Researcher: This site on a phage protein sets aromatic side chains beside exposed backbone and charged groups, so a binder must cover a greasy patch while satisfying its polar rim. We start from a 70-residue minibinder.

Target: MTETTQNTDNLLDLTKITEPFDLATALHYMKENGEFIRCKNASNDFYMYRDVQKRPVVINGRRQFKDVETVWAFNQWGGTTTTINVTDLFNQEFYIMKFDAEGNPNWADPSSEHRE

Starting binder: SALRALERLARIPGIGENPDFRRFAERMRDRLRAVPGDYSLAAGHRVFRESVEKDLSPEEALALLRRYPQ

Backbone model:
């Protein structure tokens, strides 16, 4: 019997993700499956997601728009950044970030919860 | 209705303030209100991102959403 954590239809079945996962899997979920990824350890607790914007740029003095992809990271105190120290990512465990019914982040201990 | 997924996305820091999301949400609001069911946050997120990346019309974005499970 094969239980897969990869989404063959571009959405994950979160009920089958019961354990933390590695960075490669986290990046795949974020890029391909639209998920929000939490990293929690002794020193850090933050979540990340892939965002896309059309941003103005100036090329040859003319304003144009281009697609800009960024990874945003947020902590529970409102801190935000697009600069993530890679040492905070290596050898870490990642979780699906959960949000409540209104869309607020749920910072409860991720190892004790299996809900969205 | 499918509008709920859009409302939950709007509350996520960064997404709700993204001008492209606000434009997407404005174009989709009435269409999503008419769609029964409760789509996941990730489904709405993927539809939003693809809409921006591929310049989808509201009708194309709706068609994409309806392919996801509820």

Modeller: All the structures and effects here are computed, not measured. Binder I12, I15 and L41 lie against an aromatic patch formed by target F36, Y49 and F99, while binder N18, D20 and the fourth helix meet the target strand from R50 to K54. Each trial mutates the binder and is compared with the parent sequence, the best design so far.

Researcher: Is predicted binding preserved in the first trial, P13Y with H45W?

Modeller: No, it's greatly reduced. Binder P13, in the second helix, touches target F74. H45, in the fourth, hydrogen-bonds to the backbone of target G34 and R50 while resting on F36 and Y49. The variant has no reliable placement. Two bulky rings may crowd the site, but their effects can't be separated.

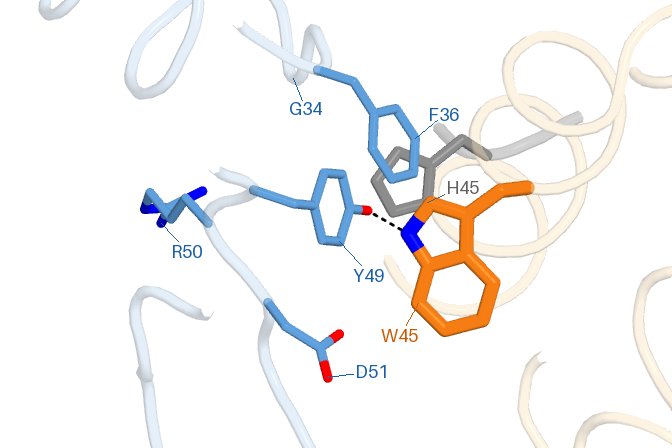
H45W near target G34, F36, Y49 and R50, with the old side chain gray, the new one orange and target residues blue. In every panel, a dashed line is a polar contact in that particular model; only those that persist from model to model count as bonds in the text.

Researcher: What is the expected affinity change for D20S with R46P?

Modeller: A large decrease, with no dependable bound structure. Binder D20, in the third helix, normally hydrogen-bonds to the backbone of target K54, and R46 to that of target E32. Serine may fall short, and proline could distort the fourth helix.

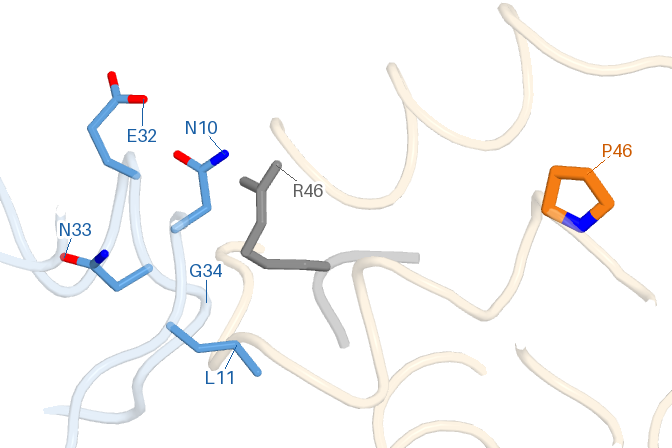
R46P, overlaid on the parent's pose, near target N10, E32, N33 and G34.

Researcher: Is P13D with Y68R predicted to improve on the parent sequence?

Modeller: No, it's a long step backward, and the binder's position becomes uncertain. Binder P13 lies on target F74, and Y68, in the tail, on target L11. Both mutations put a charge against a nonpolar partner, which may be the cost.

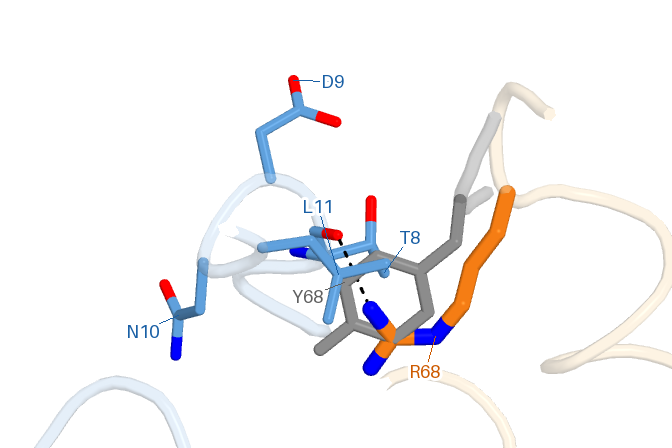
Y68R near target T8, D9, N10 and L11.

Researcher: Does A43N with D55I help or hurt predicted binding?

Modeller: It hurts badly, leaving no convincing complex. Binder A43, in the fourth helix, sits against target L11, where a larger polar group might fit poorly. The binder's loop residue D55 only grazes target K54. Such modest contacts don't explain so large a loss.

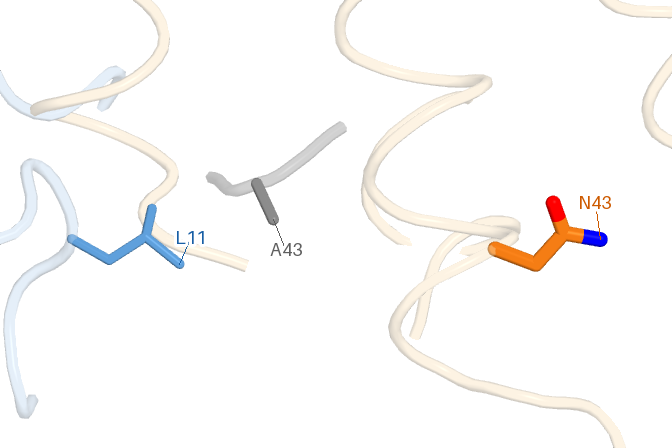
A43N, overlaid on the parent's pose, beside target L11.

Researcher: In short, what is the expected effect of I12T with Y68M?

Modeller: It's expected to diminish binding sharply, and no clear pose emerges. From its loop, binder I12 reaches target F36, Y49 and F99, and the smaller, more polar threonine would probably cover them less well. The binder also loses the Y68 ring that lies on target L11.

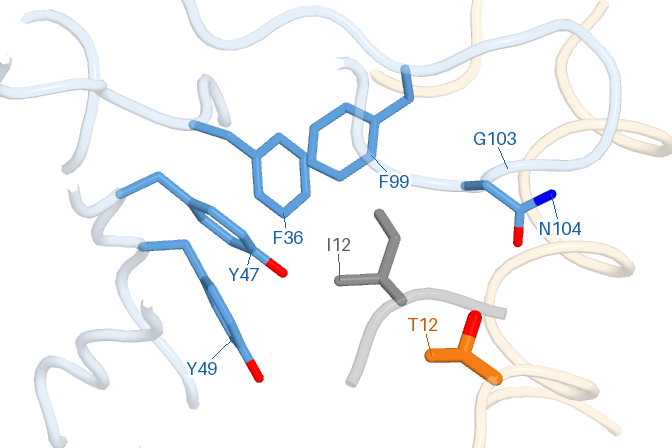
I12T, overlaid on the parent's pose, near target F36, Y47, Y49 and F99.

Researcher: Is N18D with H45N a predicted upgrade?

Modeller: No, it's a severe downgrade, without a trustworthy placement. The binder's loop residue N18 hydrogen-bonds to target D51 and the backbone of target V52. Aspartate would give up the amide donor and face a like charge. At binder position 45, asparagine stays polar but lacks a ring to rest on target F36.

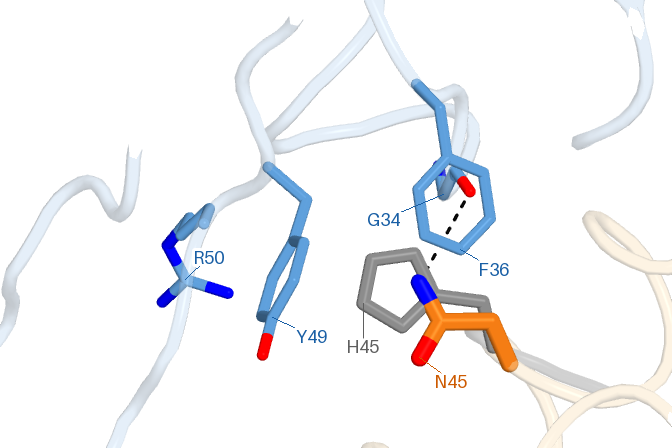
H45N near target G34, F36, Y49 and R50.

Researcher: Does predicted binding survive I15S with D20Y?

Modeller: No, it falls steeply, and the binder finds no settled position. Binder I15, in the second helix, covers target F36 and Y49, and serine offers little nonpolar surface in its place. Tyrosine probably can't reproduce the bond from binder D20 to the target K54 backbone.

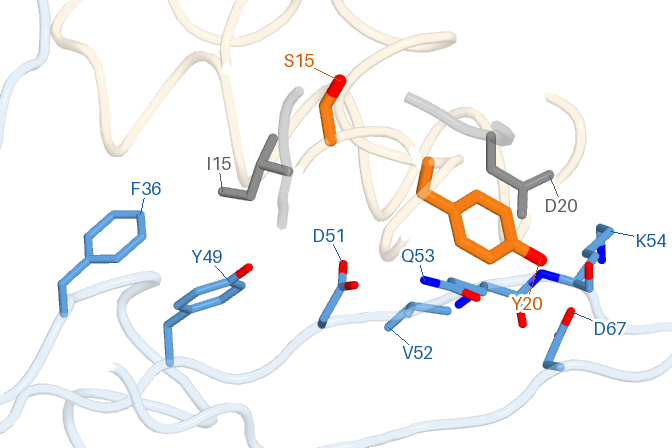
D20Y and I15S, overlaid on the parent's pose, near target F36, Y49, Q53 and K54.

Researcher: What affinity change is expected for D38E with H45R?

Modeller: A large decrease, with the complex left ill-defined. Binder D38 sits in a loop with no consistent target contact, so suspicion falls on H45R, which would put a long, charged side chain near target R50. That remains an inference.

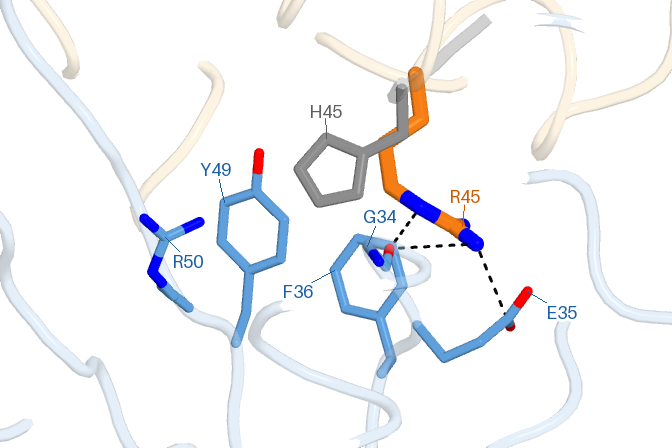
H45R near target G34, E35, F36, Y49 and R50.

Researcher: Is R11L with R49Q predicted to be an improvement?

Modeller: Yes, an improvement, and it becomes the parent sequence. Binder R49, in the fourth helix, bonds to the backbone of target M30 and K31 but sits near the positive target R50. Neutral Q49 instead hydrogen-bonds to R50's side chain and backbone and touches target V52. In the first helix, binder R11's bonds to target E102 and N104 disappear, and leucine just brushes E102.

Trading repulsion for hydrogen bonds plausibly helps, though neither mutation is tested alone, and binder R46 now comes near target R50. Binder A42 also gains contact with target E35, while A43 leaves target L11.

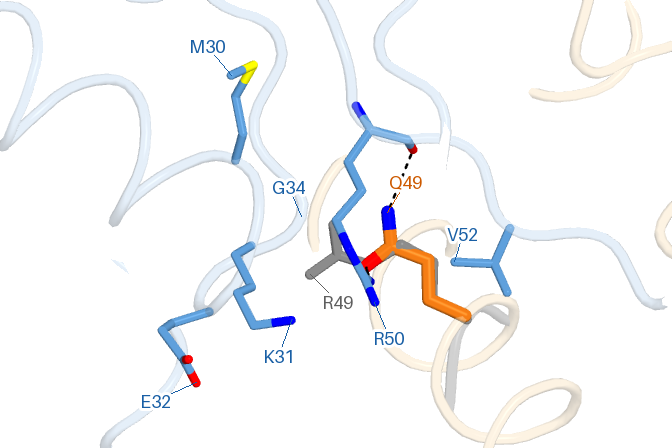
R49Q near target M30, K31, R50 and V52.

Researcher: Does N18S with D20N help or hurt in the prediction?

Modeller: It hurts badly. Binder N18's bonds to target D51 and V52 vanish, and serine makes no lasting contact. Binder N20 merely skims target V52 and Q53, without D20's bond to the K54 backbone. Binder I12 also loses target Y49, suggesting that these polar anchors help seat the nonpolar contacts.

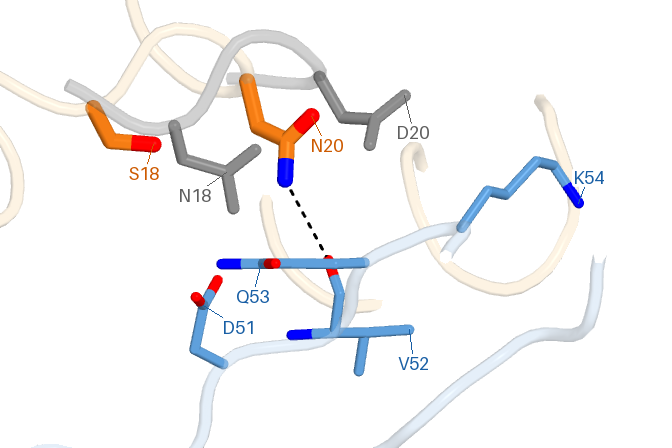
D20N and N18S near target D51, V52, Q53 and K54.

Researcher: Briefly, what effect is expected from I15W with Y68I?

Modeller: Much weaker predicted binding, with no credible bound arrangement. Tryptophan may be too large for the place binder I15 fills on target F36 and Y49. Isoleucine also replaces the binder's Y68 ring on target L11, so the cause is unresolved.

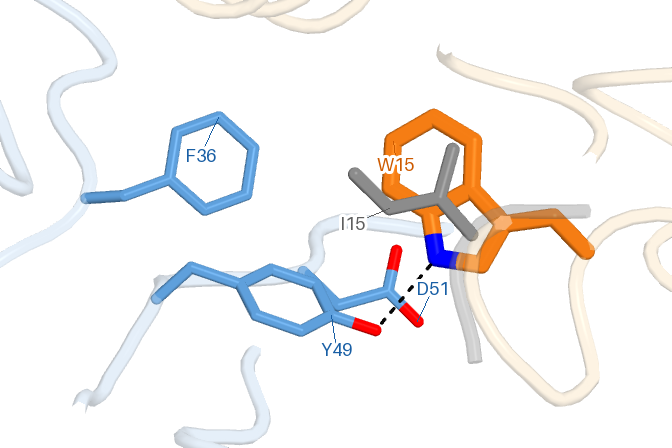
I15W near target F36, Y49 and D51.

Researcher: Is H45F with R46Q an upgrade in predicted binding?

Modeller: No, a major downgrade. Binder F45 lies against target G34, F36 and Y49 but can't make histidine's hydrogen bonds to the G34 and R50 backbone. Binder Q46 removes a like charge near target R50 and bonds to the backbone of target N10 and N33. Elsewhere, binder I12 loses target Y49, and N18 its bond to target V52. The inference is that position 45 needs both a compact ring and hydrogen bonding, which none of its replacements combines.

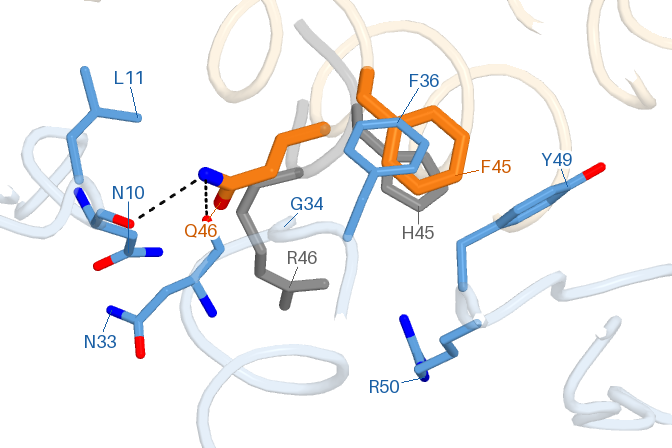
R46Q and H45F near target N10, N33, G34, F36, Y49 and R50.

Researcher: Is binding predicted to be preserved with I15F and D20E?

Modeller: No, it's reduced. Binder F15 keeps isoleucine's contacts with target F36 and Y49. Binder E20 still touches target Q53 but loses the bond to the K54 backbone. Since the charge is unchanged, side-chain length may matter here, although phenylalanine could share the cost.

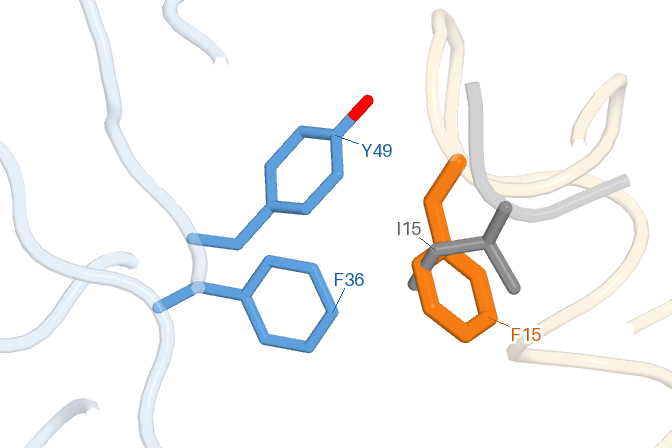
I15F beside target F36 and Y49.

Researcher: What is the expected change in affinity for V52G with E53D?

Modeller: A large decrease, and the pose becomes unreliable. In the fourth helix, binder V52 rests on the target's own V52, and binder E53 forms a salt bridge with target R50. Glycine removes that packing and may loosen the helix, while the shorter aspartate may not reach R50.

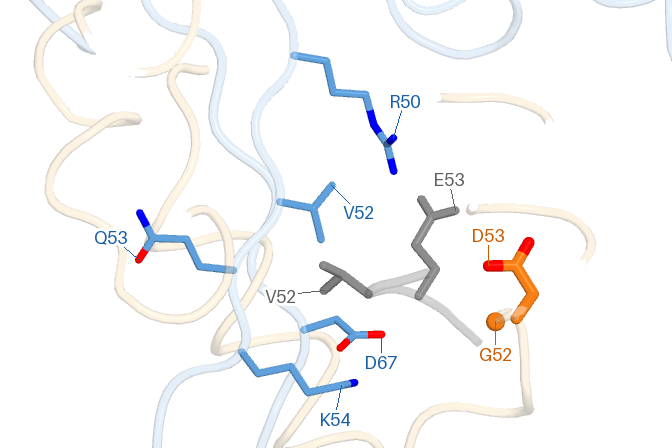
V52G and E53D, overlaid on the parent's pose, near target R50, V52, Q53 and K54.

Researcher: Is L11I with L41M predicted to improve on the parent sequence?

Modeller: Yes, it's an improvement, and both mutations carry forward. Binder L11 only brushes target E102, whereas I11 settles against target G103. In the fourth helix, binder M41 keeps leucine's contacts with target F36 and F99, and flexible methionine may fit those rings better. Binder L9 also gains contact with F36, while R8 loses a bond to the target D100 backbone. Neither mutation can be credited alone.

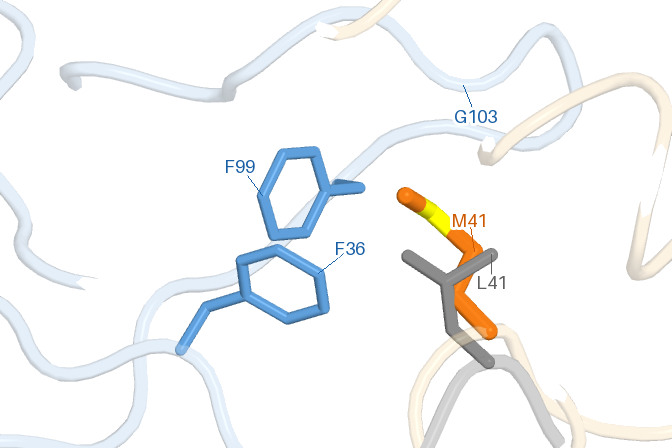
L41M near target F36, F99 and G103.

Researcher: Is D20R with V52A predicted to help or hurt?

Modeller: It hurts severely, giving no well-defined complex. Arginine reverses the charge of binder D20, which bonds to the backbone of the positive target K54. Alanine trims binder V52, which lies along target V52, Q53 and K54. Both changes probably loosen the hold on that strand.

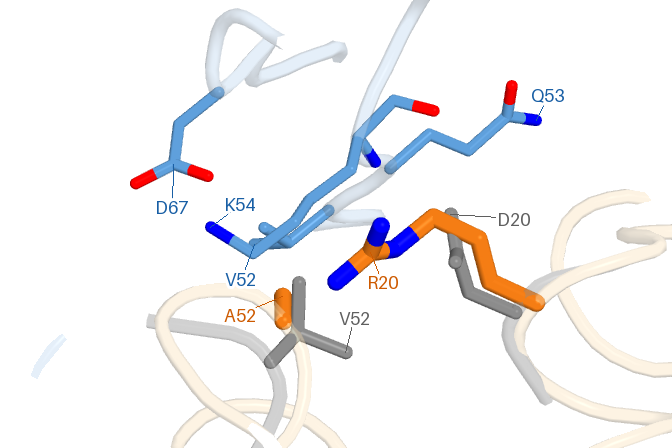
V52A and D20R, overlaid on the parent's pose, near target V52, Q53, K54 and D67.

Researcher: What is the expected effect of L64F with P69N?

Modeller: It's expected to diminish binding greatly, with no secure placement. Binder L64, in the fifth helix, and P69, in the tail, make only glancing contact with target N10 and L11, respectively. Those contacts don't explain the result, though a disturbed binder fold might.

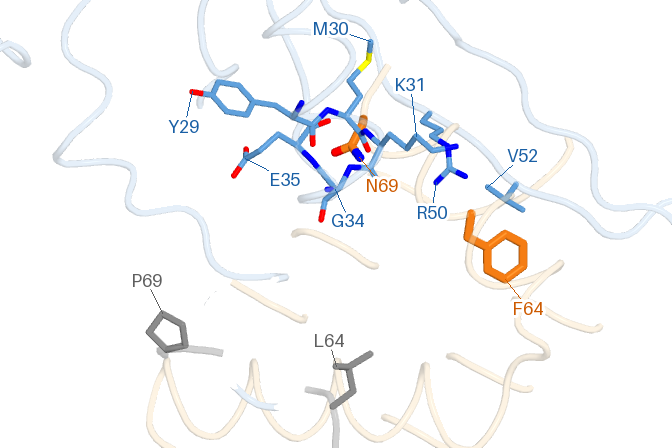
P69N and L64F, overlaid on the parent's pose, with target M30, K31, E32, G34 and R50.

Researcher: Which design is best overall, and what does this target want?

Modeller: The best carries R11I, L41M and R49Q. It is predicted to bind better than the start, with a confidently modelled interface.

Final binder: SALRALERLAIIPGIGENPDFRRFAERMRDRLRAVPGDYSMAAGHRVFQESVEKDLSPEEALALLRRYPQ

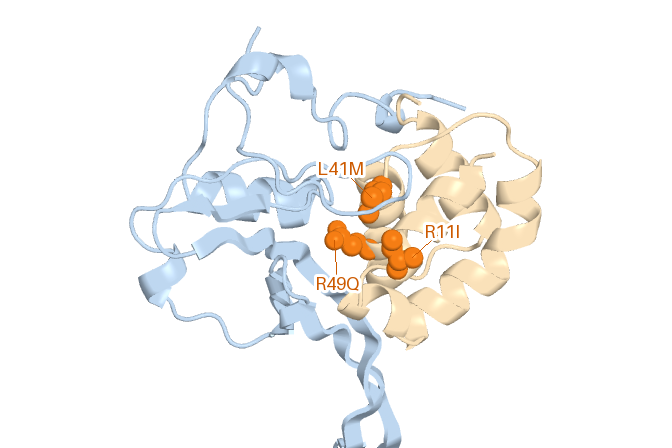
The final complex, with the target pale blue, the binder pale orange and side chains that differ from the start as orange spheres.

Modeller: Because mutations come in pairs, each preference is an inference. The predictions favor medium-sized nonpolar side chains over target F36, Y49 and F99, supplied by binder L9, I12, I15 and M41. They also favor binder P13 on target F74, I11 against target G103, and Y68 on target L11.

Around that patch, they favor precisely sized polar groups: binder H45 for the backbone of target G34 and R50, N18 for target D51 and V52, and D20 for the target K54 backbone. Target R50 appears to suit neutral binder Q49 alongside the E53 salt bridge, with binder V52 covering the adjoining strand.

The predictions argue against making the binder's nonpolar contacts polar or much bulkier, adding positive charge near target R50, putting proline or glycine in the fourth helix, and replacing binder N18, D20 or H45, even with close chemical relatives.